Q: The target is a ParE-like toxin domain-containing protein from Candidatus Uhrbacteria.
Target sequence: MKIIIASSFDRDYQKLPQELQRVADKQIELLSADLAHPSLRLKKLGGHAHTWEIRISKGYRILIEFEGSTMILYRVGPHNITRRPV
Starting antibody, heavy chain (H:) and light chain (L:), each numbered sequentially: VH: EVQLVESGGGLVQPGGSLRLSCEASEITSYIYRMNWVRQAPGKGLEWVSIIWYDTITYYADSVKGRFTISRDNSKNTMYLQMNSLRAEDTAVYYCARQEGVRGFDFWGQGTLVTVSS VL: QSVLTQPPSVSAAPGQKVTISCSGSSSNIGSYSVSWYQQLPGTAPKLLIYDNNKRPSGIPDRFSGSKSGTSATLGITGLQTGDEADYYCGTKDSSTNGVVFGGGTKLTVL

Predicted structure:
């Protein structure tokens, strides 16, 4: 599974405290190895046609779009990013 | 253990171009950030550029617009295209691997770039 | 172009202790973990300390690191002549989204 990091994700990521950056990195590595891993809690975002999310920690998420066998990570942050995913 | 080997250094005139390569001994996951770090003769370390995955790049102000970092993971190789070279670009250029936001855990031996008329 | 300040040199006798300081700001050491690098004469740098105070495999425990506020310290005890090298601190800097290094400290063991 190929992962692409969008510039919007990188902007969000750079604003995270370093400990959350480390947790995000571990979850991205897990995502690339096993999309079905239960700690990811992968789910489709309700009310949005193309947006999925994974959990990185309590209260923090990564937003994903799938394009064939490619995953595009385009947001990371507090759970309120799910209300305005872009 | 990952080993990194730089190549492509040499003597070049000001305004010239060189392309540096960094070959890894085994496949490096996209999660690892790859960096170029340079060291002018008798001077300290200066970070030059980073690539994360194949799309996210940053550059030191001193090289922006002149240098381009890229990577081809099918060949386990990272590149630094250096254009409009100046005398102050003279340095040993190291490639270095970075796991996440941690330090540089593997370094190549370096390749010397000399910019002189 | 370093915003991290290190003393240019330190010296001590074999068996003694030395500390090397690294001073930065809230945009770097204050926000991100510090790494230390040893560069023996004529060689590439080597990771000595990561995550402020952790040692990679093969680094003896006489090397230690710490961080407080916007400053970091490398400690070396039981100095040996083989420790004679240049030492660099490094960390992420939010203004460039890249790494910044200290100017380096030459350790002389006398």
């Amino acid at each position: 599974m190929k992962i692409i990091i969008a510039s919007s994700f990188d902007r969000d990521y750079q604003k995270l405290p370093q400990e959350l950056q480390r947790v995000a990195d571990k979850q991205i590595e897990l995502l690339s190895a096993d999309l079905a891993h239960p700690s990811l809690r992968l789910k489709k975002l309700g009310g949005h046609a193309h947006t999925w999310e994974i959990r990185i920690s309590k209260g923090y998420r990564i937003l994903i779009e799938f394009e064939g066998s490619t995953m595009i990570l385009y947001r990371v942050g507090p759970h309120n990013i799910t209300r305005r995913p872009v | 253990e990952v080993q990194l080997v730089e190549s492509g250094g040499g003597l070049v005139q000001p305004g010239g171009s060189l392309r540096l390569s960094c070959e890894a001994s085994e496949i490096t996951s996209y999660i690892y950030r790859m960096n170029w770090v340079r060291q002018a003769p008798g001077k300290g370390l200066e970070w030059v550029s980073i690539i994360w995955y194949d799309t996210i790049t940053y550059y030191a102000d001193s090289v922006k617009g002149r240098f381009t970092i890229s990577r081809d993971n099918s060949k386990n190789t990272m590149y630094l295209q250096m254009n409009s070279l100046r005398a102050e670009d003279t340095a040993v250029y190291y490639c270095a691997r970075q796991e996440g936001v941690r330090g540089f855990d593997f370094w190549g031996q370096g390749t010397l770039v000399t910019v002189s008329s | 172009q370093s915003v991290l300040t290190q003393p240019p040199s330190v010296s001590a006798a074999p068996g003694q202790k030395v500390t090397i300081s690294c001073s930065g700001s809230s945009s770097n050491i204050g926000s991100y973990s510090v790494s230390w690098y040893q560069q023996l004469p004529g060689t590439a740098p080597k990771l000595l300390i990561y995550d402020n105070n952790k040692r990679p495999s093969g680094i003896p425990d006489r090397f230690s690191g710490s961080k407080s506020g916007t400053s970091a310290t490398l400690g070396i005890t039981g100095l040996q002549t083989g420790d004679e090298a240049d030492y660099y601190c490094g960390t992420k800097d939010s203004s460039t989204n890249g790494v910044v290094f200290g100017g380096g400290t030459k350790l002389t063991v006398l």
All structures and binding effects here are computer predictions, not measurements, and whether any of these antibodies really binds is unknown. The first step combines three mutations: H:isoleucine 31 to aspartate, H:threonine 55 to asparagine and L:tyrosine 32 to histidine. In the parent sequence, H:Ile31 in CDR-H1 packs against the target's Asp25 and Glu29. H:Thr55 in CDR-H2 uses its side chain to hydrogen-bond the backbone of the target's Ile5, and L:Tyr32 in CDR-L1 packs on the target's Gln18. What happens?

A: The trio is predicted to weaken binding, so the parent sequence stays as it was. The model finds no reliable placement for the new side chains, so their contacts can't be read. One likely contributor is H:Asp31, which would put a negative charge beside two acidic target residues, but the three effects can't be separated.

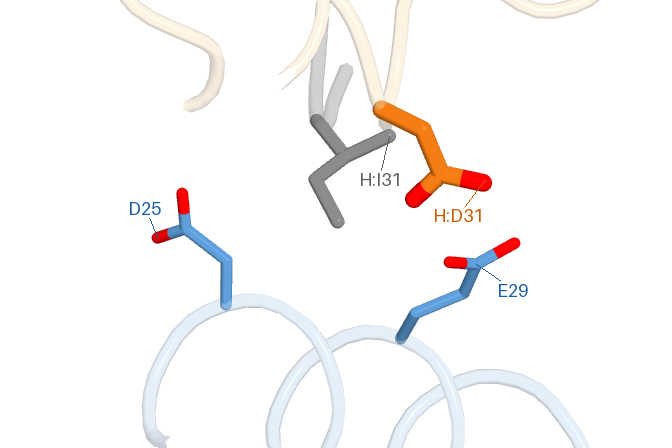
H:isoleucine 31 to aspartate laid onto the parent's pose, with the old side chain in gray, the new one in orange and the target's Asp25 and Glu29 in blue. In every panel, a dashed line is a polar contact in that particular model; some don't hold up in repeat predictions, and the text doesn't count them.

Q: The next step returns to the same CDR-H1 position with a single mutation, H:isoleucine 31 to phenylalanine. The old side chain is still the one lying against the target's Asp25 and Glu29. Does an aromatic ring suit the spot?

A: Predicted affinity increases, and H:Phe31 is carried forward. The new side chain touches the same two residues, Asp25 and Glu29. Since the contact partners don't change, the gain may come from the larger nonpolar surface of the ring.

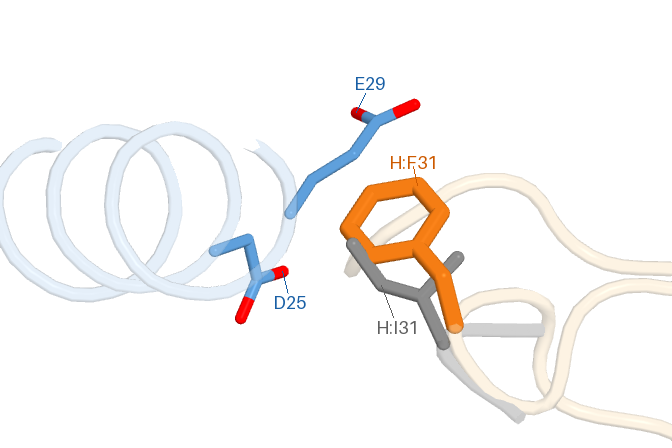
H:isoleucine 31 to phenylalanine, with the target's Asp25 and Glu29.

Q: Now the light chain: L:asparagine 97 to tyrosine, in CDR-L3. The asparagine packs on the target's Gln14. How does the larger, aromatic residue compare?

A: It scores below the parent sequence and is dropped. L:Tyr97 still packs on Gln14 and even adds a hydrogen bond to it. Elsewhere, H:Val101 picks up contacts with the target's Tyr13 and Gln21, while H:Tyr53 loses its contact with Ile28. This tally doesn't explain the drop; an extra hydrogen bond is no guarantee of a better prediction.

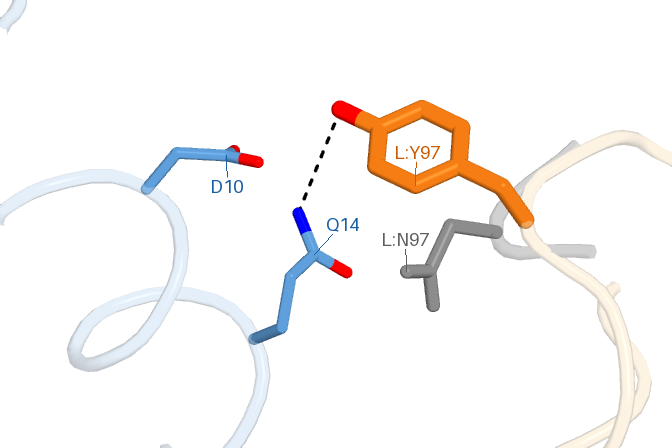
L:asparagine 97 to tyrosine, with the target's Asp10 and Gln14.

Q: Two heavy-chain mutations come next: H:threonine 28 to isoleucine in CDR-H1 and H:valine 101 to isoleucine in CDR-H3. H:Thr28 has no steady contact with the target. H:Val101 packs on the target's Gln18 and Arg22, and its backbone hydrogen-bonds both. What does the pair do?

A: Together they are predicted to strengthen binding, and both join the parent sequence. H:Ile101 packs on Gln18, Gln21 and Arg22, but its backbone hydrogen bonds are gone, as is one from L:Ser33 to Gln18. H:Ile28 still makes no steady contact. The slightly larger side chain at 101 may help by covering more of the target, though the pair was never split.

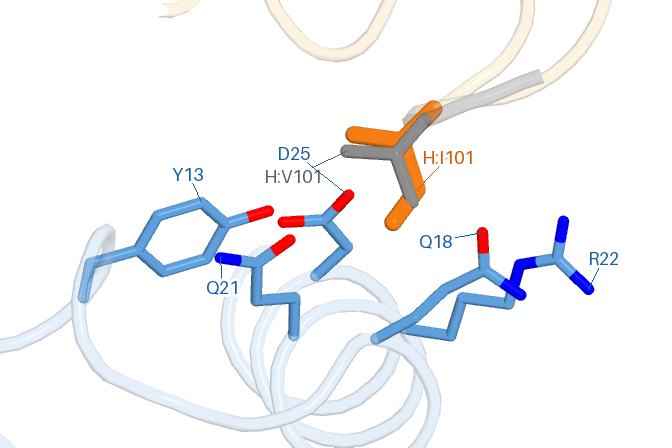
H:valine 101 to isoleucine, with the target's Tyr13, Gln18, Gln21, Arg22 and Asp25.

Q: The following step has three mutations: H:aspartate 54 to glutamate and H:isoleucine 56 to valine, both in CDR-H2, and L:serine 31 to lysine in CDR-L1. H:Asp54 has no steady contact, H:Ile56 packs on the target's Ile5 and Asp10, and L:Ser31 only grazes Gln18. Where does this land?

A: Computed binding goes up, and all three are kept. H:Glu54 now forms a salt bridge with the target's Lys2. H:Val56 keeps Ile5 but loses Asp10, and L:Lys31 makes only marginal contact with Gln14 and Gln18. Hydrogen bonds to Gln18 also appear from the backbone of H:Ile101 and from L:Ser33. The new pairing of opposite charges is a plausible source of the gain, but no variant isolates it.

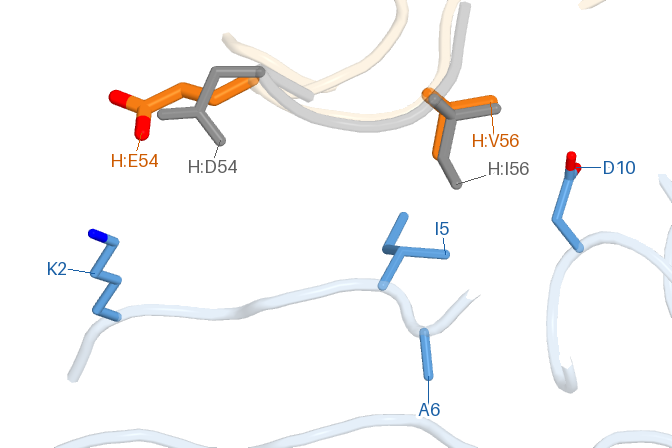
H:isoleucine 56 to valine and H:aspartate 54 to glutamate, with the target's Lys2, Ile5, Ala6 and Asp10.

Q: Next are H:threonine 57 to isoleucine in CDR-H2 and H:phenylalanine 104 to leucine in CDR-H3. Neither old residue has a steady contact with the target. Can such mutations matter?

A: According to the model, yes: the pair is predicted to be beneficial and is carried forward. Neither new side chain touches the target steadily. Around them, L:Lys92 gains a hydrogen bond to the target's Gln21, while H:Ile101 loses its backbone hydrogen bond to Gln18 and H:Arg102 stops packing on Arg22. These mixed changes don't explain the improvement.

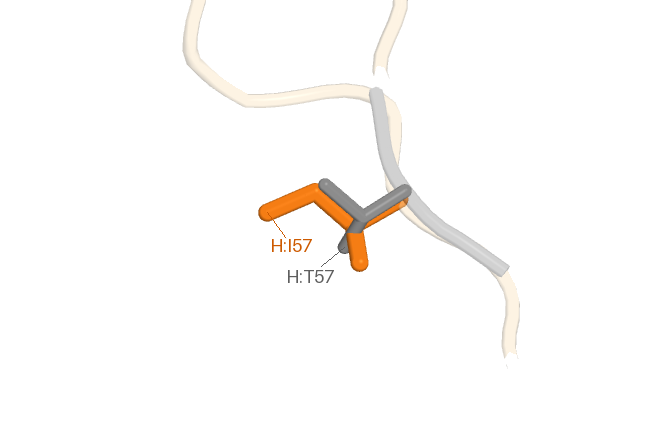
H:threonine 57 to isoleucine, with no target residue close enough to be drawn.

Q: The next step stays in CDR-H3 with H:arginine 102 to threonine and H:glycine 103 to glutamate. H:Arg102 sits near the target's Arg22, which has the same charge, and H:Gly103 has no steady contact. What is the verdict?

A: The double mutant scores above the parent sequence and replaces it. H:Thr102 just reaches Gln18, and H:Glu103 makes no steady contact. H:Trp52 loses its contact with Asp25, and H:Ile101 its contact with Arg22. Relief of the repulsion between two arginines probably contributes, though the share due to H:Glu103 is unknown.

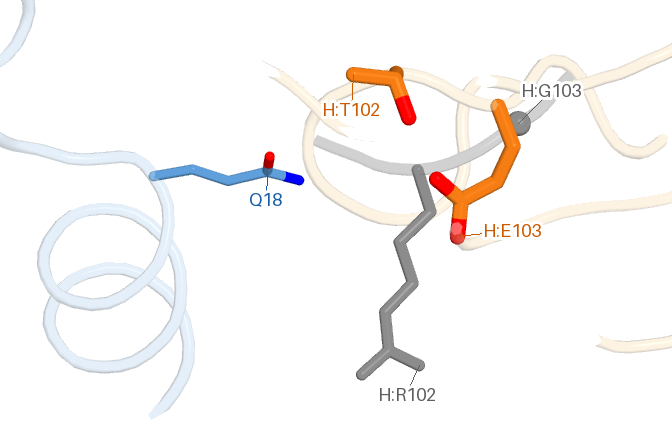
H:arginine 102 to threonine and H:glycine 103 to glutamate, with the target's Gln18.

Q: One mutation now, H:tyrosine 58 to proline in CDR-H2. The tyrosine both hydrogen-bonds and packs on the target's Asp10. What does proline do there?

A: It is predicted to be strongly deleterious, and the parent sequence stands. H:Pro58 has no steady contact with the target. H:Trp52 gains contacts with Ile5 and Asp25, and H:Glu54 packs on Lys2, but H:Tyr53 and H:Val56 both lose Ile5, and L:Ser33 loses its hydrogen bond to Arg22. Proline's side chain can't form hydrogen bonds, so the lost link to Asp10 is a likely part of the cost.

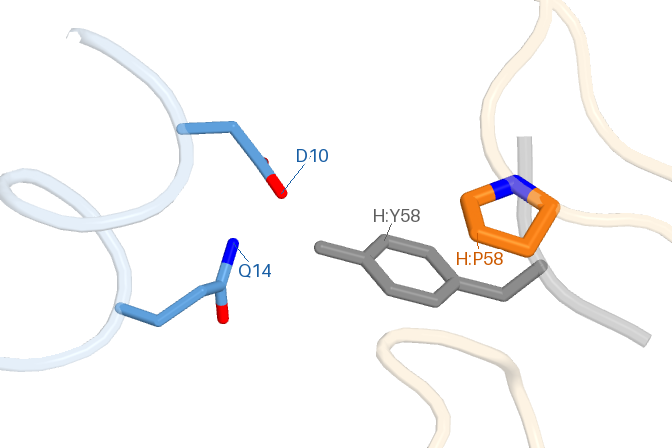
H:tyrosine 58 to proline, with the target's Asp10 and Gln14.

Q: Back to CDR-H1, with H:phenylalanine 31 to arginine. The phenylalanine packs on the target's Asp25 and Glu29, both acidic. Does a positive charge do better?

A: No, computed binding goes down by a large margin, and phenylalanine stays. H:Arg31 does form a salt bridge with Glu29 and packs on it, but contact with Asp25 is lost. So are H:Trp52's contact with Ile28 and L:Asn97's with Gln14. The charge pairing apparently doesn't make up for losing the nonpolar aromatic ring.

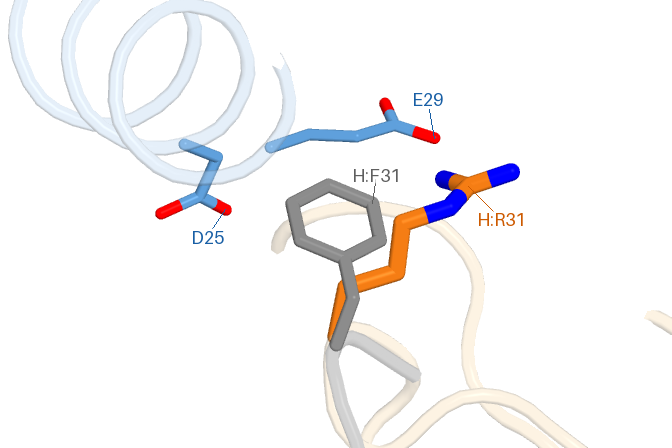
H:phenylalanine 31 to arginine, with the target's Asp25 and Glu29.

Q: This step pairs H:tryptophan 52 to glutamine in CDR-H2 with L:asparagine 97 to histidine in CDR-L3. H:Trp52 packs on the target's Tyr13 and Ile28, and L:Asn97 on Gln14. How does the pair fare?

A: Predicted affinity decreases sharply, and neither mutation is kept. No trustworthy placement emerges for the new side chains, so there are no new contacts to compare. Glutamine is smaller and polar, a poor substitute for tryptophan against Tyr13 and Ile28, which may account for much of the loss. The histidine's share is unknown.

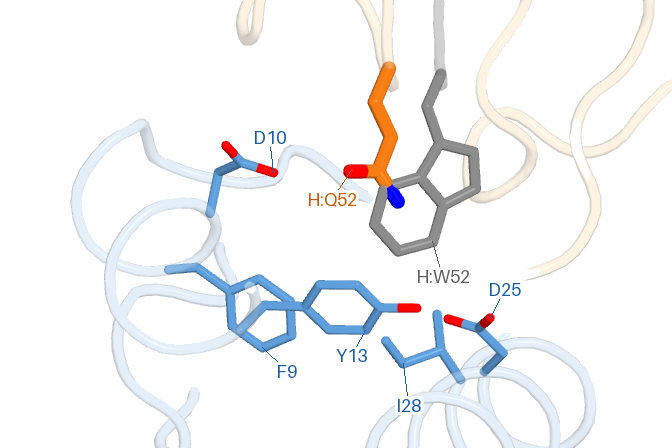
H:tryptophan 52 to glutamine, with the target's Phe9, Asp10, Tyr13, Asp25 and Ile28.

Q: In CDR-L1, L:lysine 31 to asparagine is tried alone. The lysine has only marginal contact with the target's Gln14 and Gln18. Is there anything to gain or lose?

A: Hardly anything: the mutation is predicted to be neutral, and the parent sequence keeps its lysine. L:Asn31 makes a similarly faint contact with Gln18 alone. With so little contact before or after, a flat result is unsurprising.

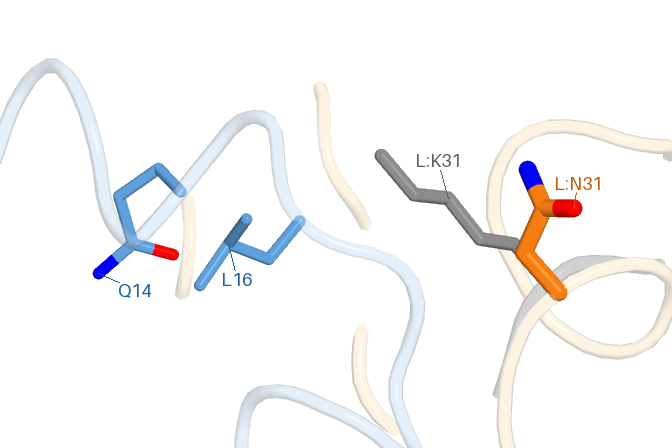
L:lysine 31 to asparagine, with the target's Gln14 and Leu16.

Q: Two positions return together: H:phenylalanine 31 to asparagine and L:asparagine 97 to glutamine. The first residue packs on the target's Asp25 and Glu29, the second on Gln14. What does the model say?

A: The combination is predicted to weaken binding severely and is discarded. H:Asn31 keeps Glu29 but loses Asp25. L:Gln97 still packs on Gln14 and adds a hydrogen bond to it, while H:Thr55 loses its bond to the backbone of Ile5. Replacing a large aromatic with a small polar residue at H:31 is a likely cause, though the light-chain change may contribute.

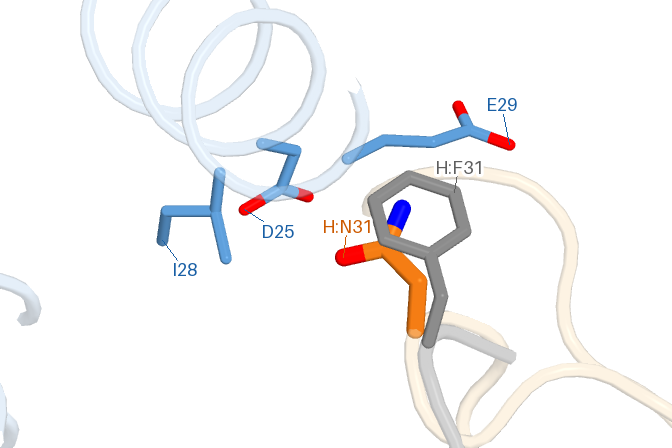
H:phenylalanine 31 to asparagine, with the target's Asp25, Ile28 and Glu29.

Q: L:tyrosine 32 to valine is next, a single mutation in CDR-L1. The tyrosine packs on the target's Gln18. Is a smaller nonpolar side chain enough?

A: It scores below the parent sequence, so tyrosine remains. L:Val32 makes only slight contact with Gln18. Valine is smaller and lacks the aromatic ring, so it probably covers too little of the glutamine.

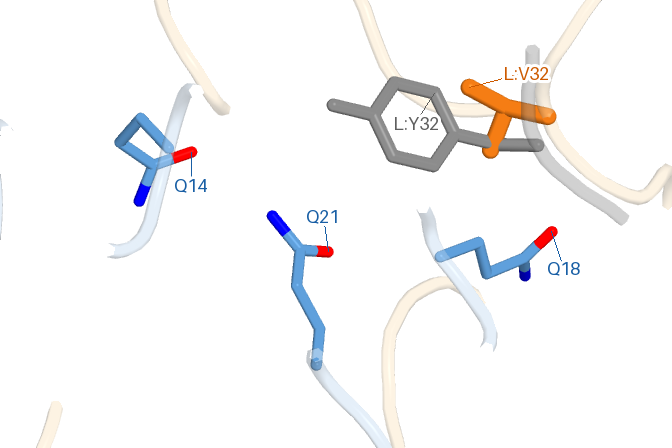
L:tyrosine 32 to valine, with the target's Gln14, Gln18 and Gln21.

Q: Three heavy-chain mutations now come at once: H:phenylalanine 31 to arginine, H:glutamate 54 to serine and H:tyrosine 58 to glutamine. The old residues pack on Asp25 and Glu29, form a salt bridge with Lys2, and hydrogen-bond and pack on Asp10, respectively. What is the combined effect?

A: Computed binding falls far below that of the parent sequence, which is unchanged. The model gives no dependable position for the new side chains. Serine has no charge to pair with Lys2, and H:Arg31 was already predicted to be harmful alone, so both may contribute, but the trio can't be untangled.

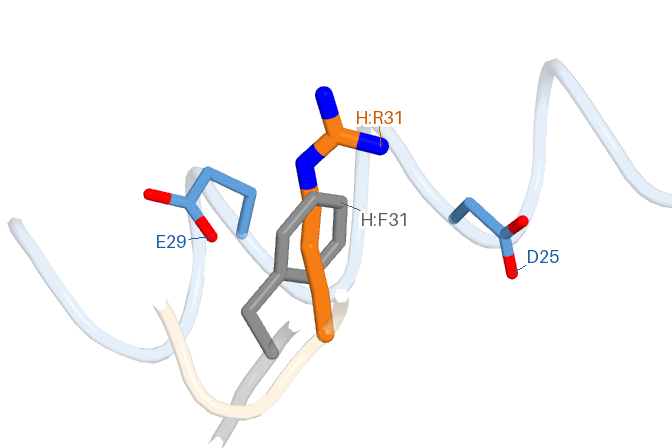
H:phenylalanine 31 to arginine, with the target's Asp25 and Glu29.

Q: The next step joins H:tyrosine 58 to lysine with L:tyrosine 32 to asparagine. H:Tyr58 hydrogen-bonds and packs on the target's Asp10, and L:Tyr32 packs on Gln18. Could lysine's charge serve better opposite an aspartate?

A: The pair is predicted to be deleterious, and both tyrosines stay. H:Lys58 does form a salt bridge with Asp10, but the packing there is lost, and L:Asn32 barely reaches Gln18. Losing aromatic surface at both sites may outweigh the new charge pairing, though the two effects remain mixed.

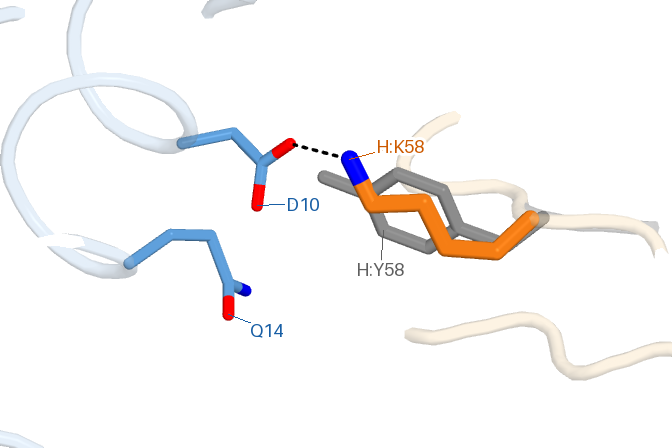
H:tyrosine 58 to lysine, with the target's Asp10 and Gln14.

Q: Which sequence is the overall best, then?

A: It is the parent sequence as it has stood since H:Thr102 and H:Glu103 were added, and its predicted affinity is far higher than that of the starting antibody.
Best sequence: VH: EVQLVESGGGLVQPGGSLRLSCEASEIISYFYRMNWVRQAPGKGLEWVSIIWYETVIYYADSVKGRFTISRDNSKNTMYLQMNSLRAEDTAVYYCARQEGITELDFWGQGTLVTVSS VL: QSVLTQPPSVSAAPGQKVTISCSGSSSNIGKYSVSWYQQLPGTAPKLLIYDNNKRPSGIPDRFSGSKSGTSATLGITGLQTGDEADYYCGTKDSSTNGVVFGGGTKLTVL

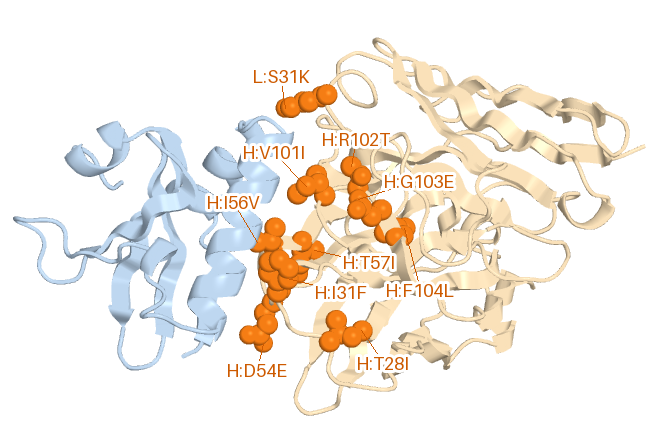
The whole final complex, with the target in pale blue, the binder in pale orange and the side chains that differ from the start as orange spheres.

Q: What does this target want from a binder?

A: The predictions favor a large aromatic at H:31, against Asp25 and Glu29. Phenylalanine beats isoleucine there, and arginine fails despite its salt bridge; aspartate and asparagine appear only in losing combinations. They also favor tyrosine at H:58, which both packs on Asp10 and hydrogen-bonds it, and at L:32, which covers Gln18. Tryptophan at H:52 looks valuable against Tyr13 and Ile28, though its only replacement was tested alongside another mutation.

Charge should complement the target: H:Glu54 faces Lys2 and L:Asp51 faces Arg22, while H:Arg33 pairs with Asp25. An arginine at H:102, close to Arg22, is probably best avoided. At H:101, isoleucine is a reasonable choice against Gln18 and Gln21, and L:Asn97 is best left alone, since tyrosine is worse there and histidine and glutamine appear only in losing pairs. L:31 seems tolerant, with lysine and asparagine about equal.

The broader lesson is to avoid trading a well-packed aromatic for a single new polar or charged contact. Some gains, such as the one with H:Ile57 and H:Leu104, have no explanation in the contacts and are best treated as leads to test.